What makes a nanobody a better binder for a YwqK family antitoxin from Helicobacter

The most distinctive residue of this site is a glutamate: a negative charge in a strand, with leucines, phenylalanines and tyrosines around it. The target is the antitoxin of a toxin-antitoxin system, possibly one domain of it, and the binder is a nanobody. The structures and the effects on binding described here all come from a structure prediction model; none has been measured.

Target sequence: MFQRFFSILCIYTAFLYSSPTCTTIIDETTLQGTCKGILKHGKFIGYHKNGMLAWEVHFKNNILHGKFTHFYPNGNIYFTGFYKNGMLDGSFKQYNQYDEALHANFKKGVLHNWLYTLYDDKKLEALRYYYGKLILQKYLDQ
Starting nanobody: QVQLQESGGGLVQAGGSLRLSCAASGSISNILRMGWYRQAPGKQREFVAISYNVITDYAGSVKGRFTISRDNAKNTVYLQMNSLEPEDTAVYYCNVRVRGVNYWGQGTQVTVSA

A model of the two together, with the target as the first chain:
């Protein structure tokens, strides 16, 4: 008879200076990091099937807080940005394989201020948002 | 070169739903920016929805009713239109922008009757 739930896989480390290692799942990828008690806290890292880095995220007491990065299987950044208390807040960058990029800004979970599309580090288009509302769009390469 | 083919338009009663598709073809493997615009008779073309993969955005008039999605393996963008209203009647155009060049579909007619 089982007296306890079978736990999520936790990797115990030899280091005695931090919370026990624990796991979570983002987008079908298992991430490993530390727990403060049963709460996720600090940096969590997960890998693609090929062994290359897939995710780096940060938690504060189970809540996404701080920098996050998702990588392509080849090791290049797919996207990166910041959470503050579970909401997107701060700069956001996204990349594709055509040397195209998107730079955006978030405030309290919504687009706010400038969003740019870029090719080869040159801005092609600018959009300006005011708390999630698009208020300006212009092409910069025409 | 990029070619766009829209489909899924038609006649629907108010409160109904339609799903538009736009397939991109040509010598490209990944498209960052795909979107939907519409033009009603006597009006200028207006923004409806856009996808940059991770980031999506909508015109205020369609937020909560329309959902943009994409299948990157097929270079296809979709627009799920729910709770359609007569003011949604327009020709709907697919748009992609690749390295600063805009490509447009021929458009598909959506007509919403009262």
């Amino acid at each position: 008879m089982f007296q306890r739930f079978f736990s999520i896989l936790c990797i115990y480390t030899a280091f005695l200076y931090s919370s026990p290692t624990c796991t979570t799942i983002i987008d079908e990828t298992t991430l490993q990091g530390t727990c403060k008690g049963i709460l996720k806290h600090g940096k969590f890292i997960g890998y693609h099937k090929n062994g290359m880095l897939a995710w780096e995220v940060h938690f504060k007491n189970n809540i996404l807080h701080g920098k996050f990065t998702h990588f392509y299987p080849n090791g290049n950044i797919y996207f990166t940005g910041f959470y503050k208390n579970g909401m997107l807040d701060g700069s956001f960058k996204q990349y594709n394989q055509y040397d195209e990029a998107l730079h955006a800004n978030f405030k309290k979970g919504v687009l706010h201020n400038w969003l740019y599309t870029l090719y080869d580090d040159k801005k092609l288009e600018a959009l300006r948002y005011y708390y999630g509302k698009l208020i300006l769009q212009k092409y910069l390469d025409q | 070169q990029v070619q766009l083919q829209e489909s899924g338009g038609g006649l629907v009663q108010a409160g109904g739903s339609l799903r538009l598709s736009c397939a991109a073809s040509g010598s490209i493997s990944n498209i960052l920016r795909m979107g939907w615009y519409r033009q009603a008779p006597g009006k200028q073309r207006e923004f409806v929805a856009i996808s940059y993969n991770v980031i999506t955005d909508y015109a205020g008039s369609v937020k909560g009713r329309f959902t943009i999605s994409r299948d990157n393996a097929k270079n296809t963008v979709y627009l799920q239109m729910n709770s359609l209203e007569p003011e949604d009647t327009a020709v709907y155009y697919c748009n992609v922008r690749v390295r600063g060049v805009n490509y447009w579909g021929q458009g598909t007619q959506v007509t919403v009757s009262a």

Numbering simply counts along each chain, so it won't match the usual antibody schemes. The glutamate is Glu125 of the target, and in the starting model the binder's Arg33 (CDR1) and Arg97 (CDR3) both form salt bridges with it. In CDR2, Tyr52, Val54 and Ile55 cover target residues such as Phe92, Leu102 and Phe106, while Asp57 hydrogen-bonds to Tyr129. Arg99 in CDR3 packs against Tyr119. Each variant below is built on the incumbent, the best design so far.

S29T/Y52D yields a binder that, compared to the incumbent, is predicted to grip the target far less firmly. The incumbent stays. Ser29, in CDR1, hydrogen-bonds to the target's Tyr98. Tyr52, in CDR2, packs on Leu102 and Thr117 and makes a backbone hydrogen bond to Gln94. The model finds no trustworthy placement for either new residue. A likely problem is Asp52, which puts a small charged group where an aromatic ring covered Leu102, but the two mutations aren't separated.

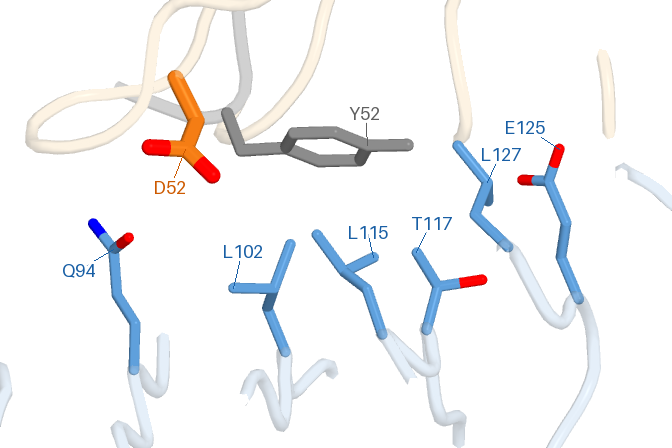
Close-up of Y52D, old side chain gray and new one orange, with target residues including Gln94, Leu102, Leu115, Thr117 and Glu125 in blue. Dashes in these pictures mark polar contacts in a single prediction; only those that persist from model to model count as bonds in the text.

Were the binder to take on L32V, the predicted result would be a loss of binding, so the incumbent is kept. Leu32, in CDR1, only grazes the target's Gln94, Glu100 and Ala101. Val32 packs on Asn96 and Glu100, and the binder's Asp57 picks up Leu111. On paper that is more contact, not less, so the contacts don't explain this result.

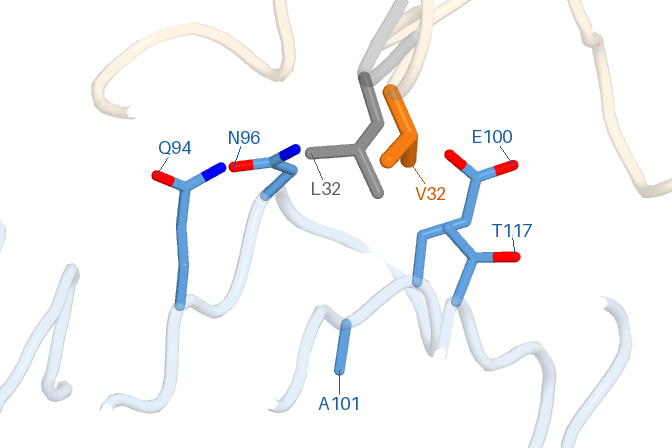
Close-up of L32V with the target's Gln94, Asn96, Glu100, Ala101 and Thr117.

Owing to D57G/R99F, the complex is predicted to weaken greatly, and the incumbent stands. Asp57 (CDR2) gives up a hydrogen bond to Tyr129 and its packing there. Arg99 (CDR3) had packed on Tyr119 and made a backbone hydrogen bond to Glu100. Neither replacement settles into a reliable pose. Glycine has no side chain to offer Tyr129, which may matter, but the pair can't be untangled.

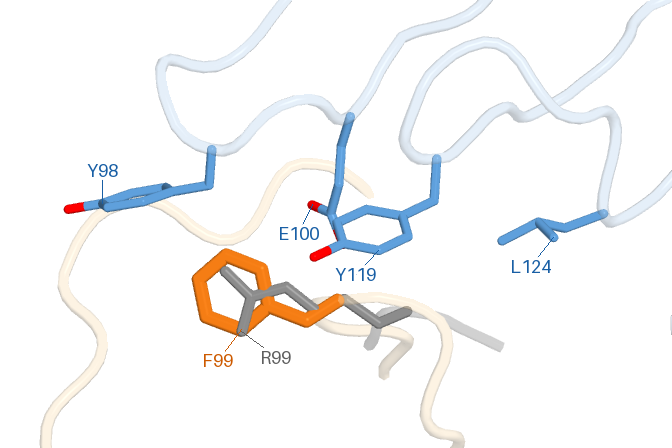
Close-up of R99F with the target's Tyr98, Glu100, Tyr119 and Leu124.

R33K/N102Q yields a binder that, compared to the incumbent, is predicted to grip the target more firmly. It becomes the new incumbent. Lys33 keeps the salt bridge with Glu125, as its positive charge allows. In CDR3, Asn102 hardly met Tyr139, whereas Gln102 packs on it, probably helped by its longer side chain. The binder's framework Phe47 also gains Leu134, while Arg97 lets go of Glu125. Which mutation helps is not isolated.

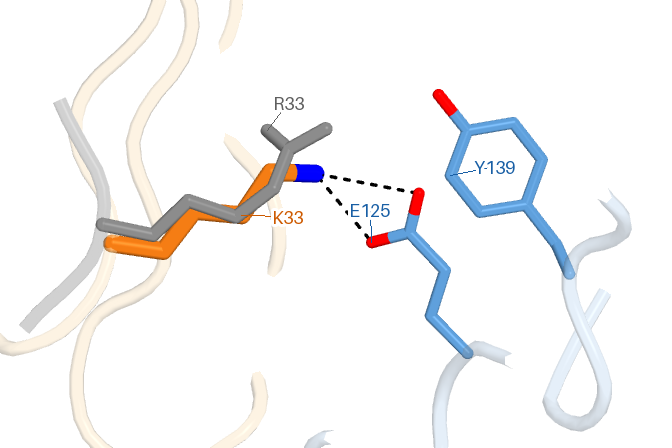
Close-up of R33K with the target's Glu125 and Tyr139.

Were the binder to take on R97K/R99K, the predicted result would be a large loss of binding. This variant is dropped. Arg97 packs on Leu124 and forms a salt bridge with Asp141; Lys97 merely skims Glu100, Leu124 and Glu125. Lys99 keeps both of Arg99's contacts, to Glu100 and Tyr119. The lost salt bridge at 97 is therefore a plausible cause, though Asn30, Phe47 and Gln102 also lose their packing on Tyr98, Leu134 and Tyr139.

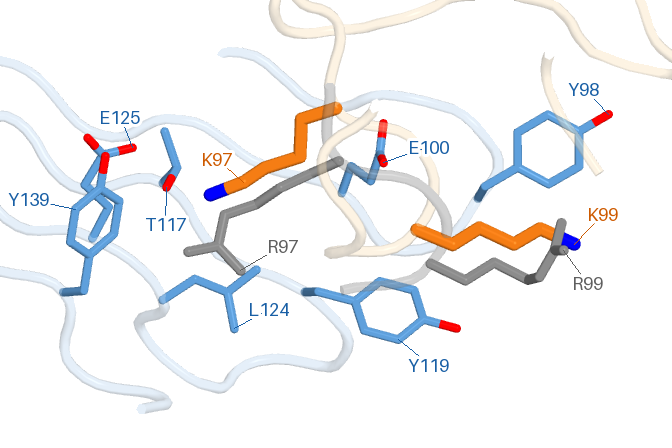
Close-up of R97K and R99K with target residues including Glu100, Tyr119, Leu124, Glu125 and Tyr139.

Owing to N30Y/I55W, the complex is predicted to weaken greatly, and the incumbent remains. Tyr30 in CDR1 still packs on Tyr98 and hydrogen-bonds to Asn96 and Glu100. In CDR2, Ile55 sat against Phe92, Leu102 and Phe106; Trp55 keeps only Leu102 of these and turns to Leu111, Leu115 and Tyr129. The whole binder shifts on the target. Tryptophan may simply be too big for isoleucine's spot, but with two mutations that stays a guess.

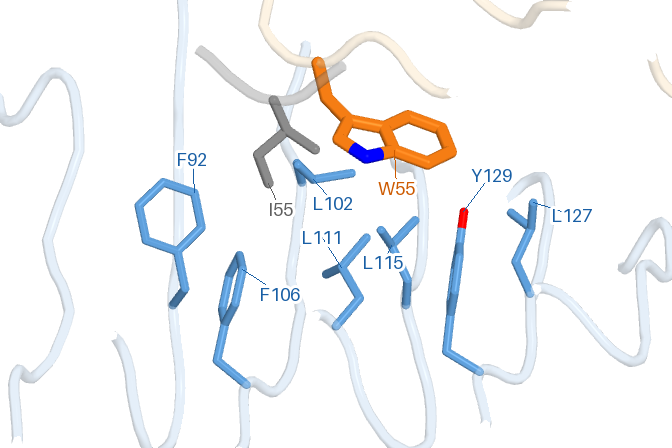
Close-up of I55W with target residues including Phe92, Leu102, Phe106, Leu111, Leu115 and Tyr129.

V54F yields a binder that, compared to the incumbent, is predicted to grip the target far less firmly. It isn't carried forward. Val54, in the middle of CDR2, nestles against Tyr78, Phe79, Phe92 and Gln94. Phe54 keeps Tyr78 and Phe79 but loses the other two, and Phe47 comes away from Leu134. The new side chain is just as greasy, so its size is the likelier fault.

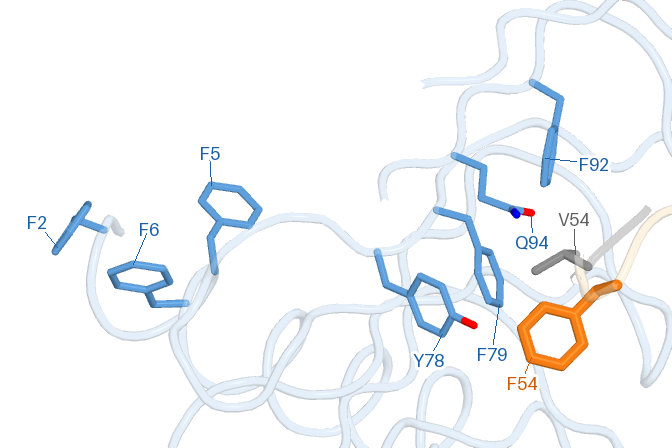
Close-up of V54F with target residues including Phe2, Tyr78, Phe79, Phe92 and Gln94.

Were the binder to take on Y52N/N53G, the predicted result would be a large loss of binding, and the incumbent holds its place. Asn52 hydrogen-bonds to Thr117 and still touches Leu102, but Leu115 and the backbone hydrogen bond to Gln94 are gone. Residue 53 has little contact before or after. Val54 and Arg97 gain polar contacts with Gln94 and Glu125, evidently not enough to compensate. Losing the tyrosine's ring is the likelier cost, though N53G is not ruled out.

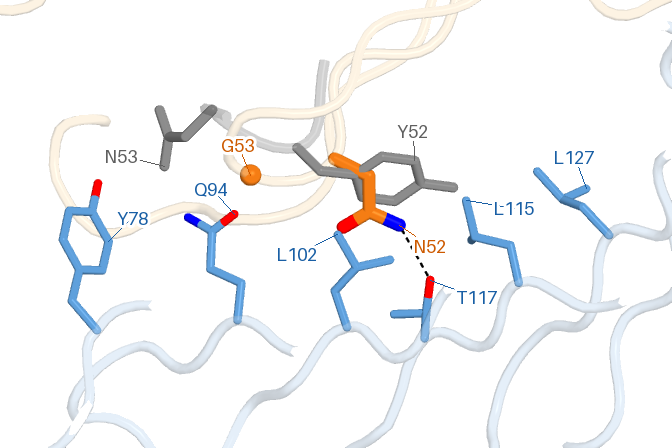
Close-up of Y52N and N53G with target residues including Tyr78, Gln94, Leu102, Leu115 and Thr117.

Owing to N53W, the complex is predicted to weaken greatly. The incumbent is unchanged. Asn53, in CDR2, lightly touches Tyr78 and Gln94. Trp53 gets real packing on Gln94, Tyr95 and Asn96, yet Tyr52 loses its backbone hydrogen bond to Gln94, and Val54 and Leu32 lose their packing there. The bulky newcomer probably crowds its neighbors off Gln94.

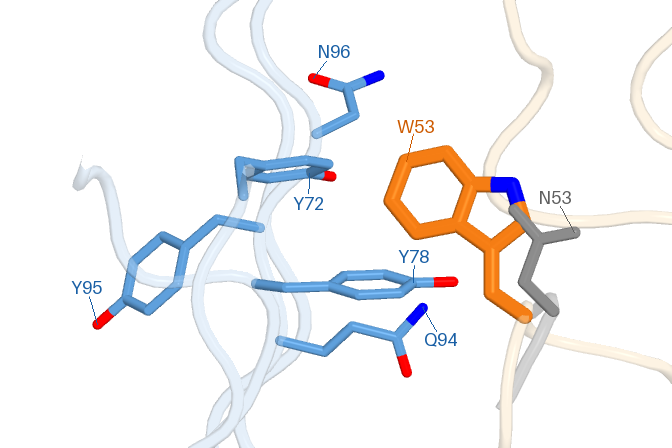
Close-up of N53W with the target's Tyr72, Tyr78, Gln94, Tyr95 and Asn96.

V54R yields a binder that, compared to the incumbent, is predicted to grip the target far less firmly, so it goes no further. This is the valine that sits against Tyr78, Phe79, Phe92 and Gln94. The model has no dependable pose for Arg54, so there are no new contacts to compare. A long, charged side chain is a poor match for such an aromatic surrounding, which is the probable reason.

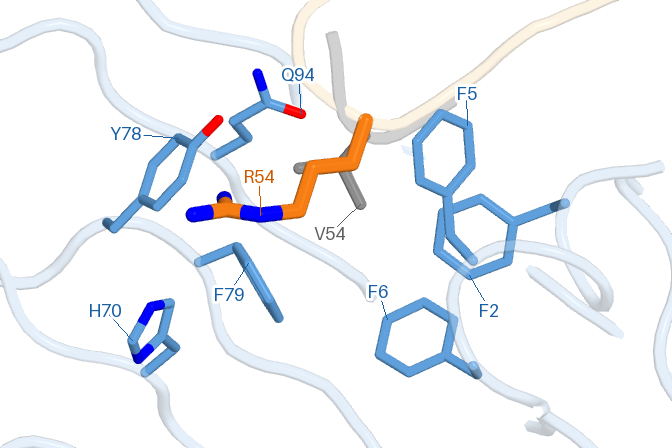
Close-up of V54R, laid onto the earlier design's pose, with target residues including Phe2, Tyr78, Phe79 and Gln94.

Were the binder to take on L32I, the predicted result would be a loss of binding. The incumbent is retained. Leu32 now packs on Gln94, Glu100 and Ala101. Ile32 trades Gln94 for Tyr95, Asn96 and Leu102, so its own contacts grow. Its neighbors do worse: Asn30 loses Tyr98, Phe47 loses Leu134 and Val54 loses Gln94. The penalty may come from those knock-on losses.

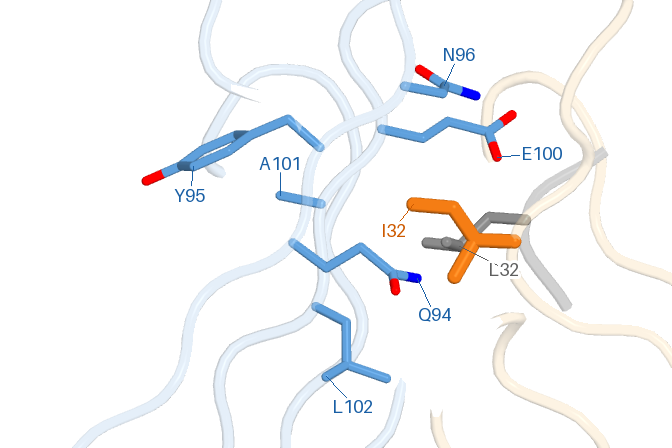
Close-up of L32I with the target's Gln94, Tyr95, Asn96, Glu100, Ala101 and Leu102.

Owing to Y52N/R97F, the complex is predicted to weaken greatly, and the incumbent stays put. Tyr52 had packed on Leu102, Leu115 and Thr117, and Arg97 had packed on Leu124 and bridged to Asp141. Neither Asn52 nor Phe97 gets a pose worth trusting. Phenylalanine has no charge to offer Asp141, a plausible part of the damage, but the share of each mutation is unknown.

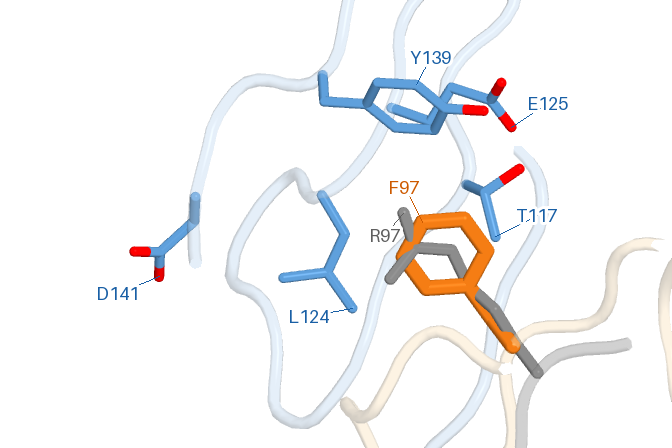
Close-up of R97F with the target's Thr117, Leu124, Glu125, Tyr139 and Asp141.

D57V yields a binder that, compared to the incumbent, is predicted to grip the target more firmly. It takes over as the incumbent. Asp57 both hydrogen-bonds to and packs on Tyr129; Val57 keeps only the packing. Asn30's side chain gains a hydrogen bond to the backbone of Asn96, while Tyr52 loses its packing on Thr117 and Gln102 its packing on Tyr139. An uncharged, greasy side chain probably suits the surroundings of Tyr129 better than a charged one.

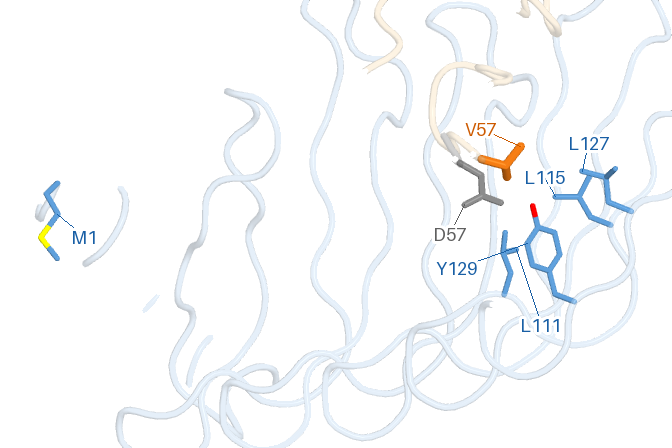
Close-up of D57V with the target's Met1, Leu111, Leu115, Leu127 and Tyr129.

Were the binder to take on V57L/V101Q, the predicted result would be an improvement in binding, and this variant becomes the incumbent. Leu57 packs on Leu115 instead of Tyr129, a natural greasy pairing. Residue 101, in CDR3, has no steady contact with the target either way. Elsewhere, Leu32 gains a backbone hydrogen bond to Glu100 and Tyr52 packs on Thr117 again, while Asn30 and Gly100 each lose a hydrogen bond. V57L has the clearer contact story, but V101Q was never tried alone.

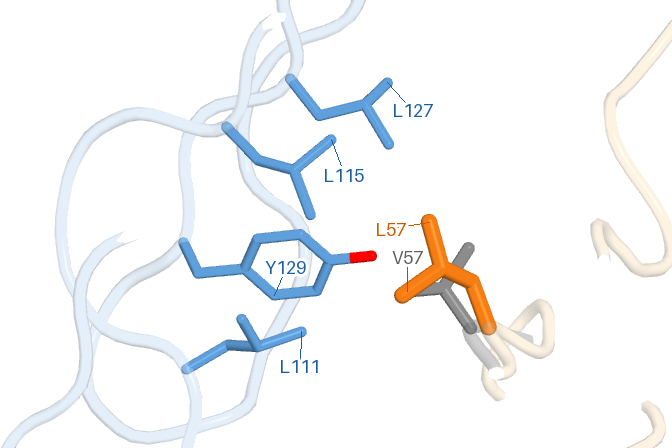
Close-up of V57L with the target's Leu111, Leu115, Leu127 and Tyr129.

Owing to G100T, the complex is predicted to weaken. The incumbent stays. Gly100, in CDR3, lightly touches Glu100, Tyr119, Leu124 and Asp141 of the target. Thr100 packs on Tyr119, but the binder's Leu32 loses Gln94, Asn96 and its backbone hydrogen bond to Glu100. The added bulk may be what disturbs the fit.

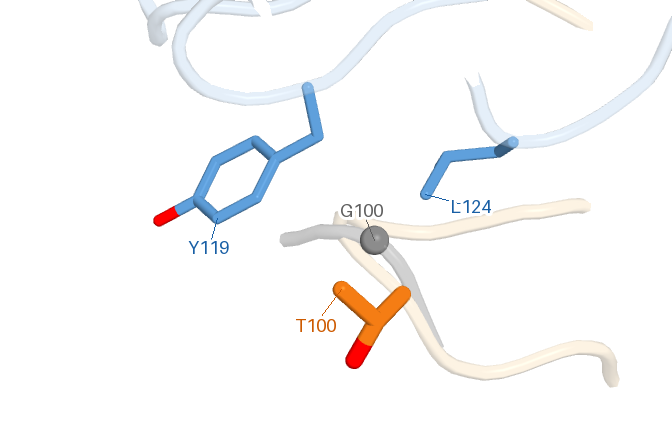
Close-up of G100T with the target's Tyr119 and Leu124.

Y52H/G100Y yields a binder that, compared to the incumbent, is predicted to grip the target far less firmly, and it is set aside. Tyr52 packs on Leu102 and Thr117 and hydrogen-bonds to Thr117 and Gln94. No reliable pose emerges for His52 or Tyr100. Histidine's smaller, more polar ring may cover Leu102 less well, and a large side chain replaces glycine at 100; the two effects can't be told apart.

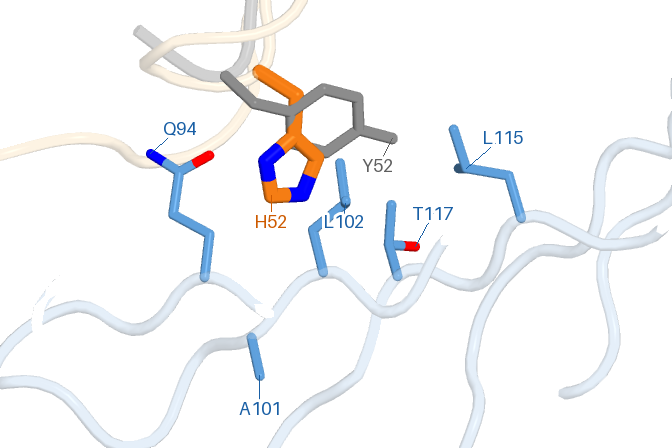
Close-up of Y52H with the target's Gln94, Ala101, Leu102, Leu115 and Thr117.

Were the binder to take on L32V/Q102Y, the predicted result would be a large loss of binding, and the incumbent is kept. Val32 holds on to Asn96 and Glu100 but loses Gln94, Ala101 and the backbone hydrogen bond to Glu100. Tyr102 packs on Glu125 and Tyr139. Arg97 swaps its salt bridge from Asp141 to Glu100, and Tyr52 swaps its hydrogen bond from Thr117 to Glu125. The shorter Val32 may explain part of the loss; the role of Q102Y is unclear.

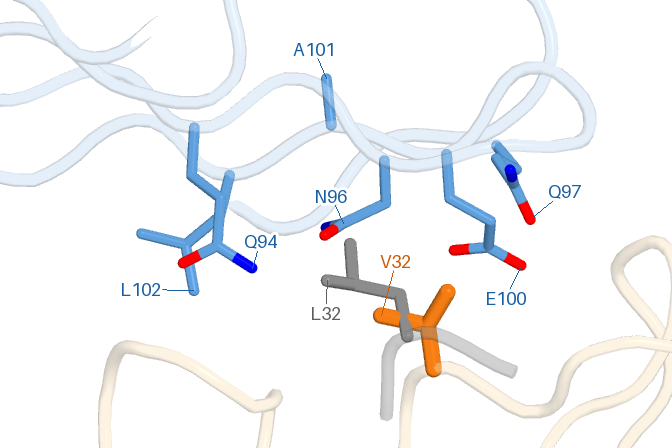
Close-up of L32V with the target's Gln94, Asn96, Gln97, Glu100, Ala101 and Leu102.

The best design overall is therefore the V57L/V101Q variant, which also carries R33K and N102Q. It is predicted to bind far better than the starting nanobody.

Best nanobody: QVQLQESGGGLVQAGGSLRLSCAASGSISNILKMGWYRQAPGKQREFVAISYNVITLYAGSVKGRFTISRDNAKNTVYLQMNSLEPEDTAVYYCNVRVRGQQYWGQGTQVTVSA

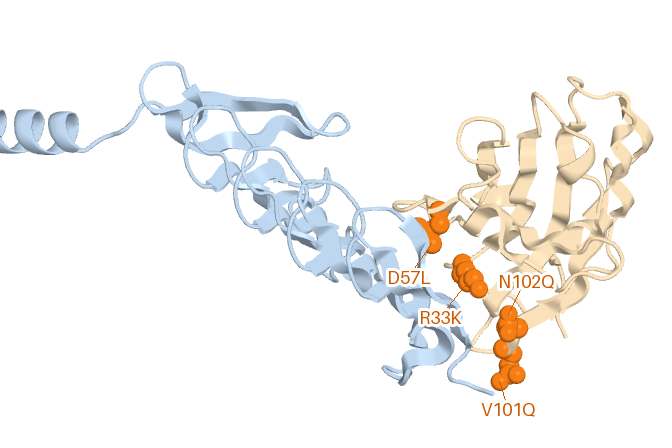
The whole complex, target pale blue and binder pale orange, with the side chains that differ from the start shown as orange spheres.

So what does this target want from a binder? The predictions favor a greasy CDR2 flanked by positive charge. Position 54 wants something small and apolar: valine fits against Tyr78, Phe79 and Phe92, while phenylalanine and arginine each fail alone. Position 57 also favors an apolar side chain. Valine beats aspartate by itself, and leucine, facing Leu115, does better still, though it arrived with V101Q. Keep Tyr52 over Leu102 and Thr117: aspartate, asparagine and histidine all do far worse there, but always alongside a second mutation. Ile55 looks worth keeping on similarly shared evidence, and a tryptophan at 53 is best avoided.

For charge, position 33 needs a positive side chain facing Glu125. Lysine serves there, though its benefit is tangled with N102Q. Arginine is the safer choice at 97, near Glu125 and Asp141, and at 99, against Tyr119; the replacements at both were tested only in pairs. Leu32 is surprisingly particular, since both isoleucine and valine lose ground alone. Gly100 is best left small: threonine costs binding by itself, and tyrosine fares badly in company.

The broader lesson is that a new contact is not automatically a gain. Trp53, Ile32 and Thr100 all pack on more of the target, yet all are predicted to weaken the complex, each while neighboring residues lose contacts of their own.